Q: The target is a RelE/StbE family addiction module toxin from Sporomusaceae, possibly one domain of it: MSWKVKLSDQVVKQLKKIDPVAREMLLTYLEQRIEGSADPRRYGEPLKGNLSGYWRYRIGQYRLLCEIEDIEDNEVTVYVIAIGHRREIYYR

The starting nanobody, numbered sequentially along the chain, is: EVQLVESGGGLVQTGDSLRLSCAASGSSFEFVLMAWFRQAPGKQRELVARVLIDGSIKYADFAKVRFTISRDTAKQTVYLQMSSLRPEDTAVYYCAVSDMSGDYWGQGTQVTVSS

Modelled complex:
Amino acid sequence: MSWKVKLSDQVVKQLKKIDPVAREMLLTYLEQRIEGSADPRRYGEPLKGNLSGYWRYRIGQYRLLCEIEDIEDNEVTVYVIAIGHRREIYYR
Amino acid sequence: EVQLVESGGGLVQTGDSLRLSCAASGSSFEFVLMAWFRQAPGKQRELVARVLIDGSIKYADFAKVRFTISRDTAKQTVYLQMSSLRPEDTAVYYCAVSDMSGDYWGQGTQVTVSS
Repeated sequence: MSWKVKLSDQVVKQLKKIDPVAREMLLTYLEQRIEGSADPRRYGEPLKGNLSGYWRYRIGQYRLLCEIEDIEDNEVTVYVIAIGHRREIYYR
Repeated sequence: EVQLVESGGGLVQTGDSLRLSCAASGSSFEFVLMAWFRQAPGKQRELVARVLIDGSIKYADFAKVRFTISRDTAKQTVYLQMSSLRPEDTAVYYCAVSDMSGDYWGQGTQVTVSS
């Protein structure tokens, strides 16, 4: 079974705005803990309530909202939908 | 502290339209899901529609034709446009929003559709 990471257009846009050191940390995590792991679900948490069916990964102050989808030939895709970070109060 | 401000409910006649609004603020994280639920007397609360931050939308079967959900990401506001209303749409409509830490619920707004 192989694991692949795909990034939504939203996430690609967010990564361009994130500090370069933090961006490298996030990308390294995806490569090593998701694509390089035998069981990436081990490092994440399934969400409950209104986000049931989605997964969250914590990386420092960042969180990744993901969907995990099985694809043919024993390939599993982790689709990263959004990056969350603690926002400064009342800014966009 | 997450705060939700709902508006747009009321008493209308069969065939009328209503637009519900819900503005959300106060989360340390961006809201990744916004949704409308409803609860009629004696029934369980049920999803009407939800929209994710990437723009994907899900409708309950009863809502697919007559209701439209939309969001304004800049205002963190979610809308429900309800058309061709019927008495069976009478319910308390709840705004719900989620960040990655949890779900938050509005107080609900009554929609009553007279025959």

A: Every structure and binding outcome here comes from computation rather than experiment.

Q: The first round makes two binder swaps, F29S and S56R. Phe29 in CDR1 rests against the target's His85 and Arg86, while Ser56 in CDR2 has no lasting contact. What happens?

A: Predicted affinity increases, and both swaps are kept. Ser29 makes no stable contact and the binder's Met100 stops packing on the target's Arg56, but the new binder arginine forms a salt bridge with the target's Glu67. That charge pair is a plausible source of the gain, though neither swap is tested alone.

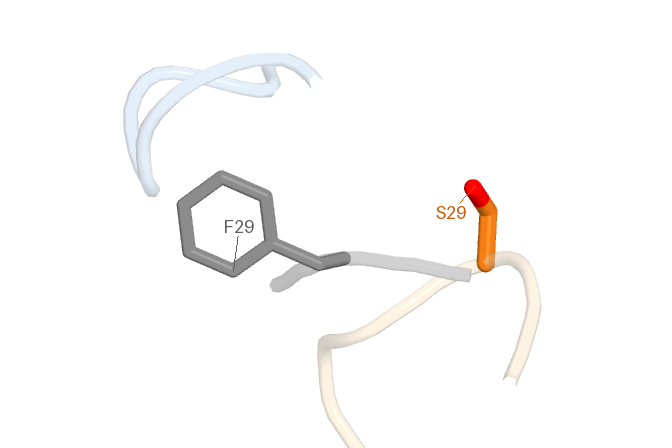
F29S, with no target residue near enough to draw; close-ups show old side chains in gray, new ones in orange and target residues in blue. Only one of the repeated predictions is pictured each time, with dashes for its possible hydrogen bonds; the text goes by what most predictions agree on, which may be fewer bonds.

Q: What about L33M with D103F? Leu33 in CDR1 packs against the target's Asn50 and Leu51. Asp103 in CDR3 touches the target's Gly49 and Asn50 and hydrogen-bonds to the latter's backbone.

A: Predicted affinity is far lower than for the best design so far, and no reliable pose emerges. A phenylalanine side chain cannot replace aspartate's hydrogen bond, which may matter, but methionine could also contribute.

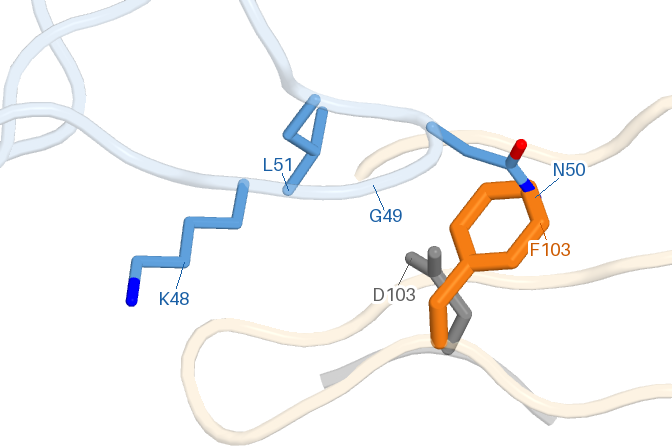
D103F beside the target's Gly49, Asn50 and Leu51.

Q: L52Y and D54S both fall in CDR2, where Leu52 leans on the target's Tyr54 and Asp54 on its Ile81. How do they fare?

A: They bring a large decrease in predicted affinity and leave the binder's placement uncertain. Tyrosine may be too bulky here, or serine too short to reach Ile81.

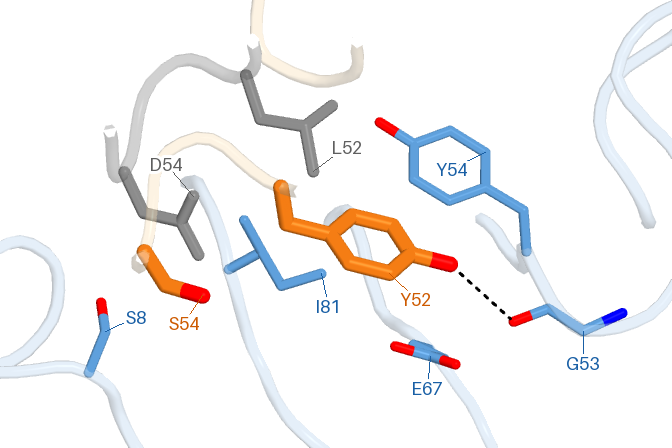
L52Y and D54S near the target's Tyr54, Glu67 and Ile81.

Q: What does L33R do alone, replacing the leucine that lies against the target's Asn50 and Leu51?

A: Predicted affinity decreases sharply, with no dependable model of the complex. This single swap suggests that a charged side chain is a poor partner for the nonpolar Leu51.

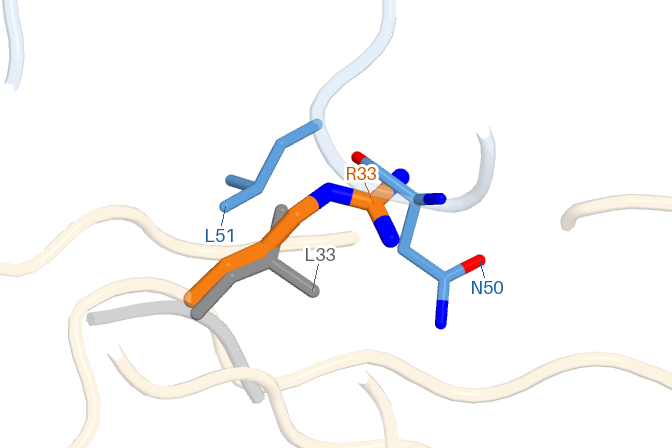
L33R next to the target's Asn50 and Leu51.

Q: Suppose L52Y comes with R56N, changing the binder's contact with the target's Tyr54 and its salt bridge to Glu67?

A: The pair gives much lower predicted affinity and no convincing pose. Neutral asparagine cannot keep the salt bridge, though tyrosine remains a suspect too.

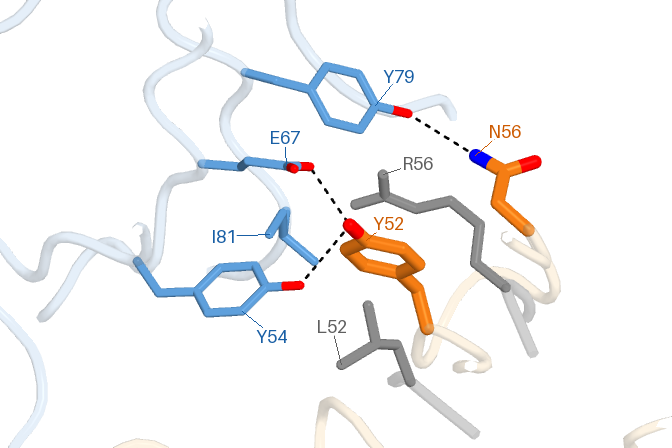
L52Y and R56N with the target's Tyr54, Glu67 and Ile81.

Q: Next are R50T and S101D. The binder's Arg50 in CDR2 hydrogen-bonds to the target's Tyr54, and Ser101 in CDR3 only grazes the target's Arg56. What is the result?

A: Predicted affinity is lower, so neither is kept. Thr50 merely brushes the target's Leu51 and Tyr54, while Asp101 gains a salt bridge to its Arg63 and a backbone hydrogen bond to its Arg58. The binder shifts: its Lys58 pairs with the target's Glu67, but its Val32, Leu33 and Asp54 lose packing on Leu51, Asn50 and Ile81, respectively. The added contacts apparently do not repay those lost.

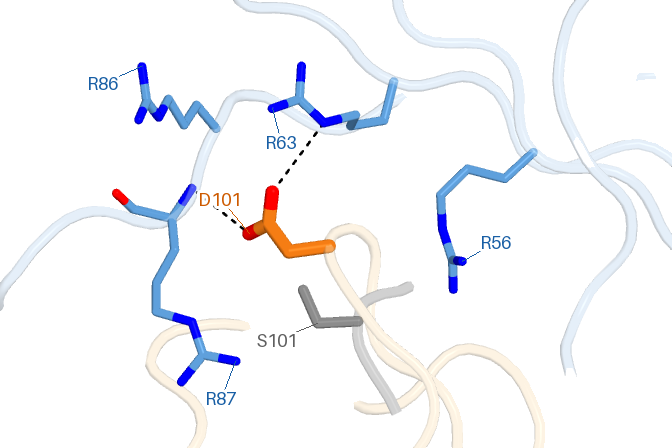
S101D among the target's Arg56, Arg63, Arg86 and Arg87.

Q: And L33E with L52Y, replacing the leucines that meet the target's Asn50, Leu51 and Tyr54?

A: Predicted affinity falls steeply, and the binder finds no clear position. Glutamate may suit Leu51 as poorly as arginine seems to. However, L52Y accompanies a large decrease each time it appears, so the cause is ambiguous.

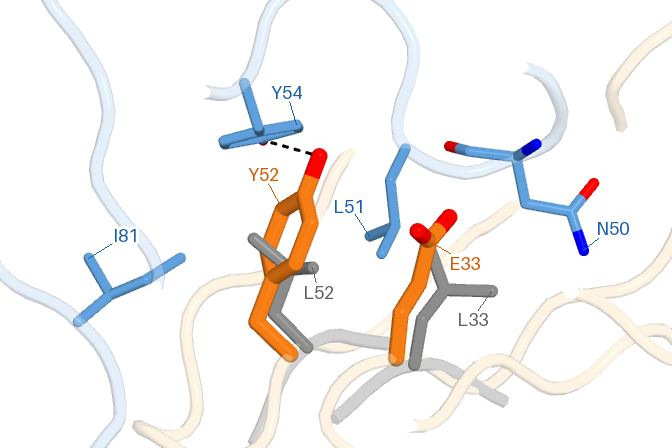
L33E and L52Y near the target's Asn50, Leu51 and Tyr54.

Q: How about L33W with D54E? Leu33 sits on the target's Asn50 and Leu51, and Asp54 on its Ile81.

A: Predicted affinity is higher, making this the best design so far. Trp33 keeps both of leucine's partners, and Glu54 reaches the target's Gln10 as well as Ile81. The pose shifts, with the binder's Arg50 trading its hydrogen bond to Tyr54 for one to the backbone of the target's Asn50. Framework Leu47 replaces Phe37 against that asparagine, and the binder's Val32 leaves Leu51. A broad uncharged ring and a longer acid may fit this surface better, but their shares cannot be separated.

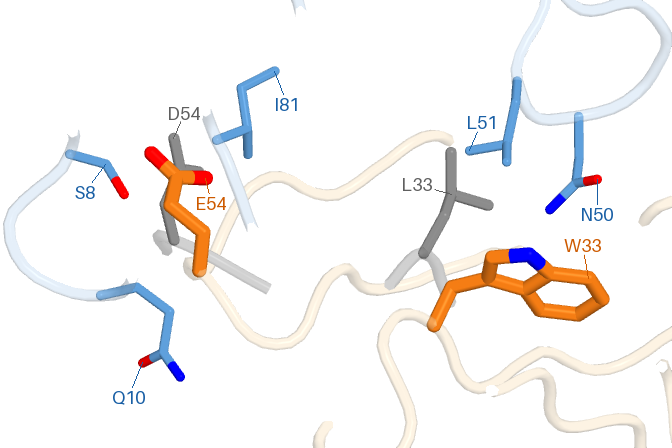
L33W and D54E with the target's Gln10, Asn50, Leu51 and Ile81.

Q: What follows from S29F and R56A? Ser29 has no regular partner, while the binder's Arg56 now pairs with the target's Glu67, hydrogen-bonds to Tyr54 and packs on Ile81.

A: Predicted affinity decreases, and both are discarded. Phe29 settles against the target's Gln14, Ile18 and Ile83 through His85, and the binder's Glu30 and Lys58 gain hydrogen bonds. Yet Ala56 hardly reaches Tyr54, so losing arginine's interactions probably outweighs these additions.

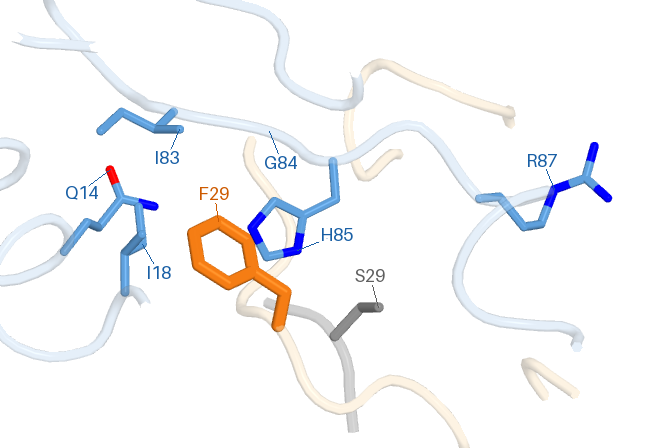
S29F beside the target's Gln14, Ile18, Ile83, Gly84 and His85.

Q: In CDR2, Arg50 packs on the target's Asn50 and bonds to its backbone, and Ile53 touches its Gln10. What do R50H and I53L do?

A: Predicted affinity is much lower, without a trustworthy pose. Histidine may be too short for the backbone bond, although leucine's different branching could matter too.

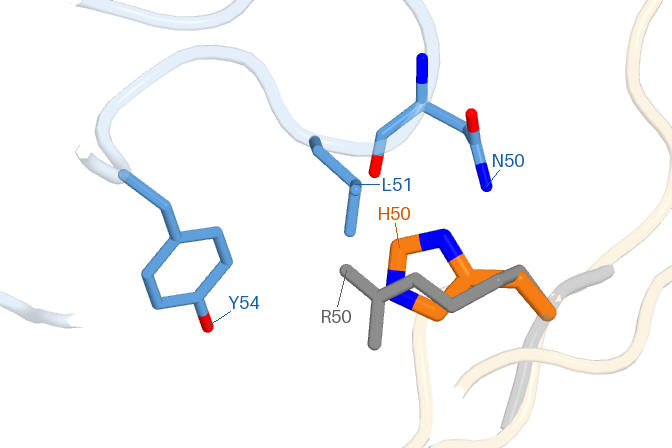
R50H near the target's Asn50, Leu51 and Tyr54.

Q: Take S29A with R56F, changing the largely free serine and the arginine that meets the target's Tyr54, Glu67 and Ile81.

A: There is a steep drop in predicted affinity, and the arrangement is unresolved. Phenylalanine offers bulk without charge or hydrogen bonding, making it the likelier cause.

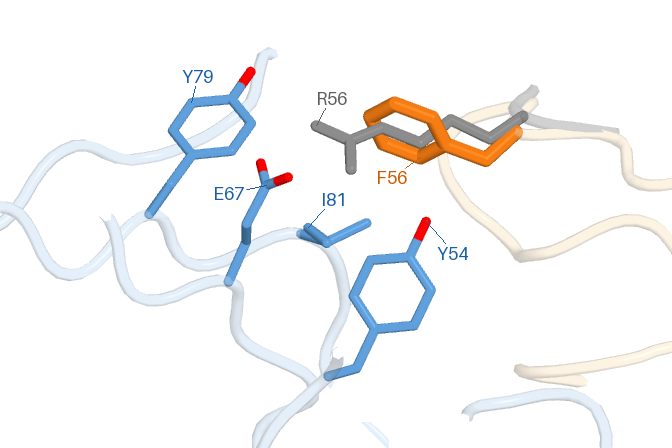
R56F with the target's Tyr54, Glu67 and Ile81.

Q: R56K puts lysine at that same contact with Tyr54, Glu67 and Ile81. It comes with D99N in CDR3, where Asp99 skims the target's Gly84 and His85. How does that go?

A: Predicted affinity decreases greatly, and no pose is credible. Positive charge alone may be insufficient, since arginine's flat tip can bond to several partners at once. Asp99 might also support its own loop.

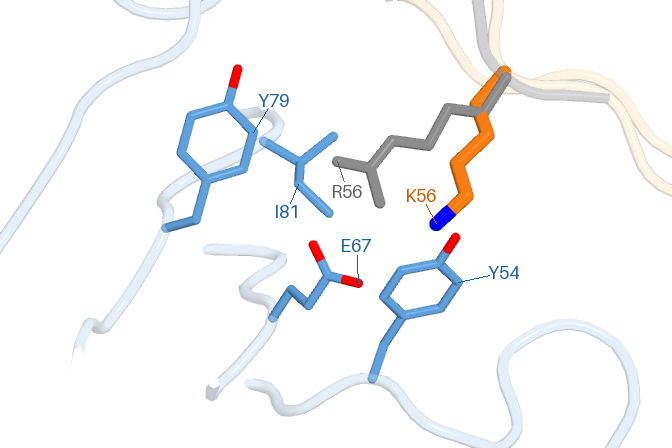
R56K facing the target's Tyr54, Glu67 and Ile81.

Q: What of L52N with R56N? Leu52 now packs on the target's Leu65, and the binder's Arg56 still engages Tyr54, Glu67 and Ile81.

A: Far lower predicted affinity results, with the docking left in doubt. The swaps put a polar group at a nonpolar contact and remove the salt bridge, and either could be costly.

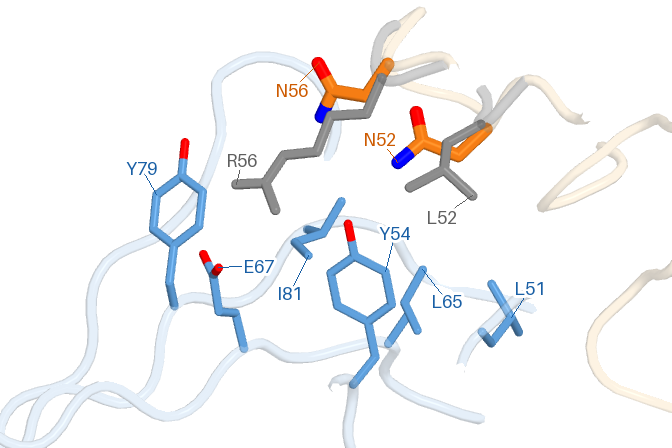
L52N and R56N near the target's Tyr54, Leu65, Glu67 and Ile81.

Q: And E54L with D99Y? Glu54 lies against the target's Gln10 and Ile81, and Asp99 lightly touches its Gly84 and His85.

A: Predicted affinity is much lower, and the complex takes no definite shape. Leucine could in principle suit Ile81, so the contacts offer no clear explanation.

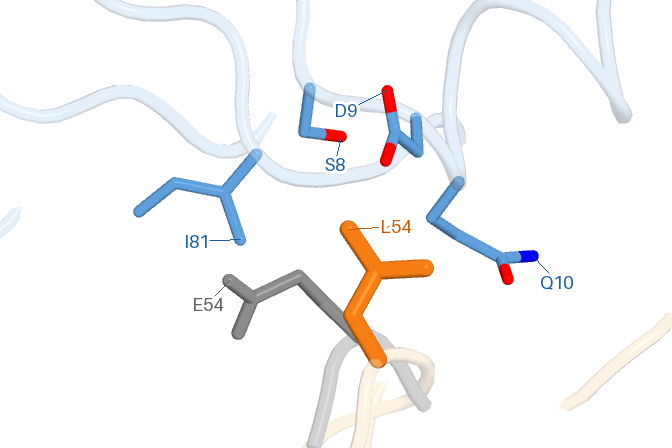
E54L beside the target's Ser8, Gln10 and Ile81.

Q: R50M and K58N alter CDR2, where Arg50 bonds to the backbone of the target's Asn50 and Lys58 just brushes its Gly49 and Asn50. What changes?

A: Predicted affinity decreases heavily, with no secure placement. Methionine retains much of arginine's length but cannot donate that hydrogen bond, a possible cause alongside the loss of lysine.

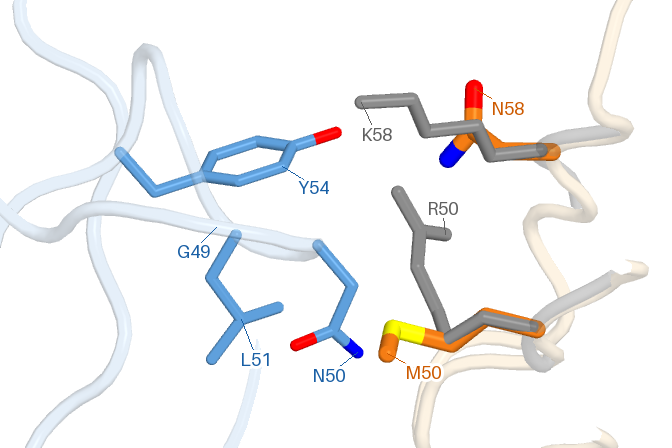
R50M and K58N near the target's Gly49, Asn50 and Tyr54.

Q: What about M100L alone? Met100 in CDR3 packs against the target's Leu51, Arg56, Arg63 and Leu65.

A: Predicted affinity increases, and this becomes the best design so far. Leu100 keeps the packing on Arg63 and Leu65, and its backbone hydrogen-bonds to the target's Arg56, as the starting methionine's did. The gain belongs to this swap, perhaps because leucine's shape fills the site while positioning the backbone well.

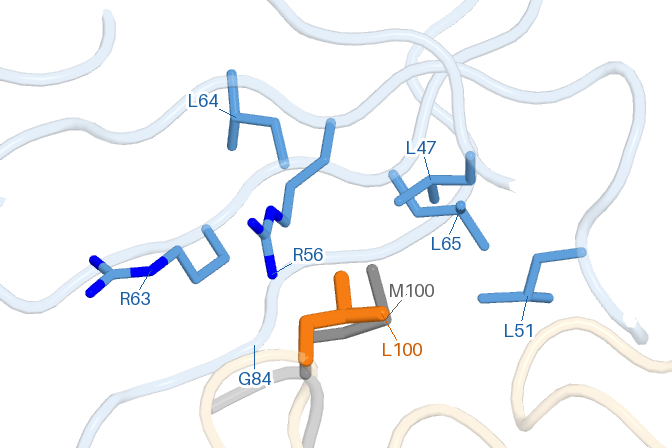
M100L among the target's Leu51, Arg56, Arg63 and Leu65.

Q: Val32 in CDR1 rests on the target's Leu65, and Ser101 now touches its Arg86. How do V32M and S101Y fare?

A: Predicted affinity is far lower, and the binding position is unclear. Both replacements are larger, so crowding is a reasonable guess.

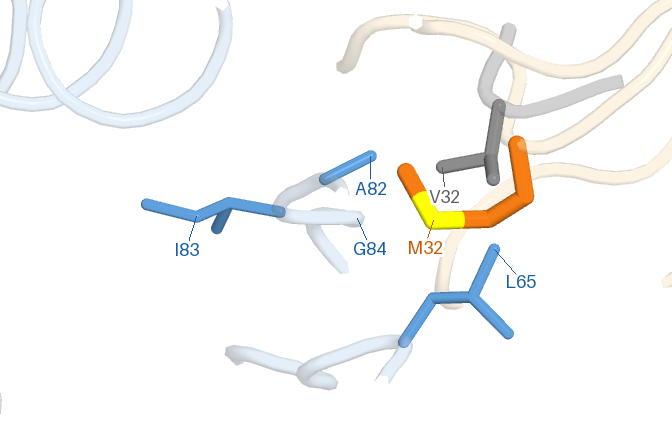
V32M next to the target's Leu65, Ala82, Ile83 and Gly84.

Q: Consider E30G with S101E. Glu30 in CDR1 grazes the target's Gln10, Gln14 and Lys17, and Ser101 sits against its Arg86.

A: A large decrease in predicted affinity follows, with no reliable pose. Glutamate would seem to suit the nearby arginines, so charge pairing does not explain it. Its size, or a looser CDR1 with glycine, might.

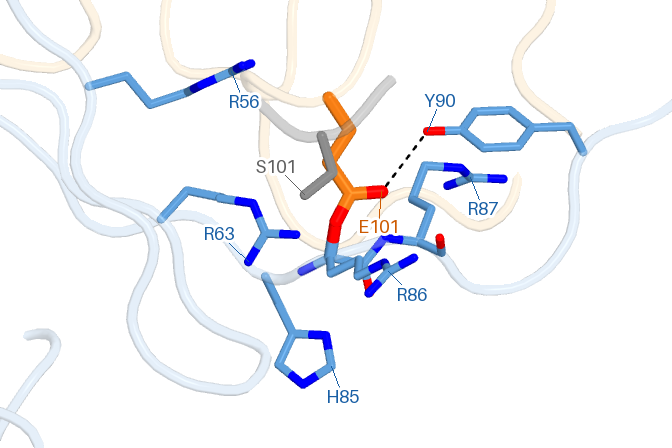
S101E among the target's Arg56, Arg63, Arg86 and Arg87.

Q: What happens with L100I and S101T? Leu100 packs on the target's Arg63 and Leu65 and bonds to its Arg56 through the backbone, while Ser101 meets Arg86.

A: Predicted affinity is much lower, and no dependable complex emerges. Both new side chains branch right next to the backbone, which may distort CDR3.

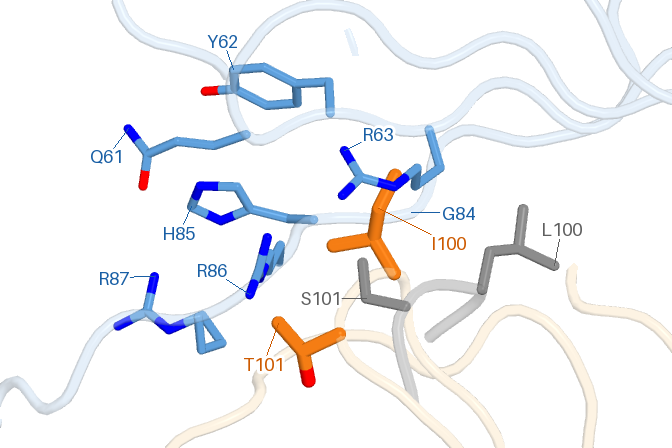
L100I and S101T near the target's Arg63, His85 and Arg86.

Q: Which design is best overall?

A: It carries F29S, L33W, D54E, S56R and M100L, with a confidently modelled interface and far higher predicted affinity than the start: EVQLVESGGGLVQTGDSLRLSCAASGSSSEFVWMAWFRQAPGKQRELVARVLIEGRIKYADFAKVRFTISRDTAKQTVYLQMSSLRPEDTAVYYCAVSDLSGDYWGQGTQVTVSS

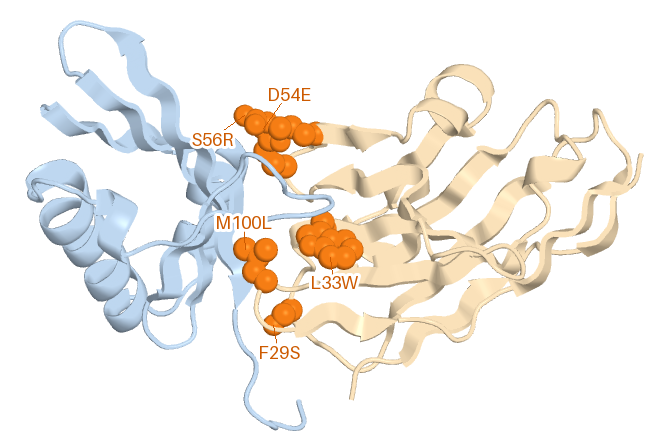
The whole final complex, with the target pale blue, the binder pale orange and side chains that differ from the start as orange spheres.

Q: What does this target want from a binder?

A: The predictions favor arginine at binder position 56, joining the target's Glu67, Tyr54 and Ile81, and another at 50, bonding to the backbone of its Asn50. They favor a broad uncharged Trp33 over the target's Asn50 and Leu51, with the binder's Val32, Leu52 and Leu100 giving nonpolar cover to Leu65. At the edges, the binder's Ile53 and Glu54 meet Gln10, while small serines at 28, 29 and 101 lie along the target's Arg86 and Arg87.

They disfavor charge at binder position 33, replacing either key arginine, tyrosine or asparagine at 52, and larger side chains at 101. Only L33R and M100L are tested alone, so the other preferences are inferred from paired swaps and modelled contacts.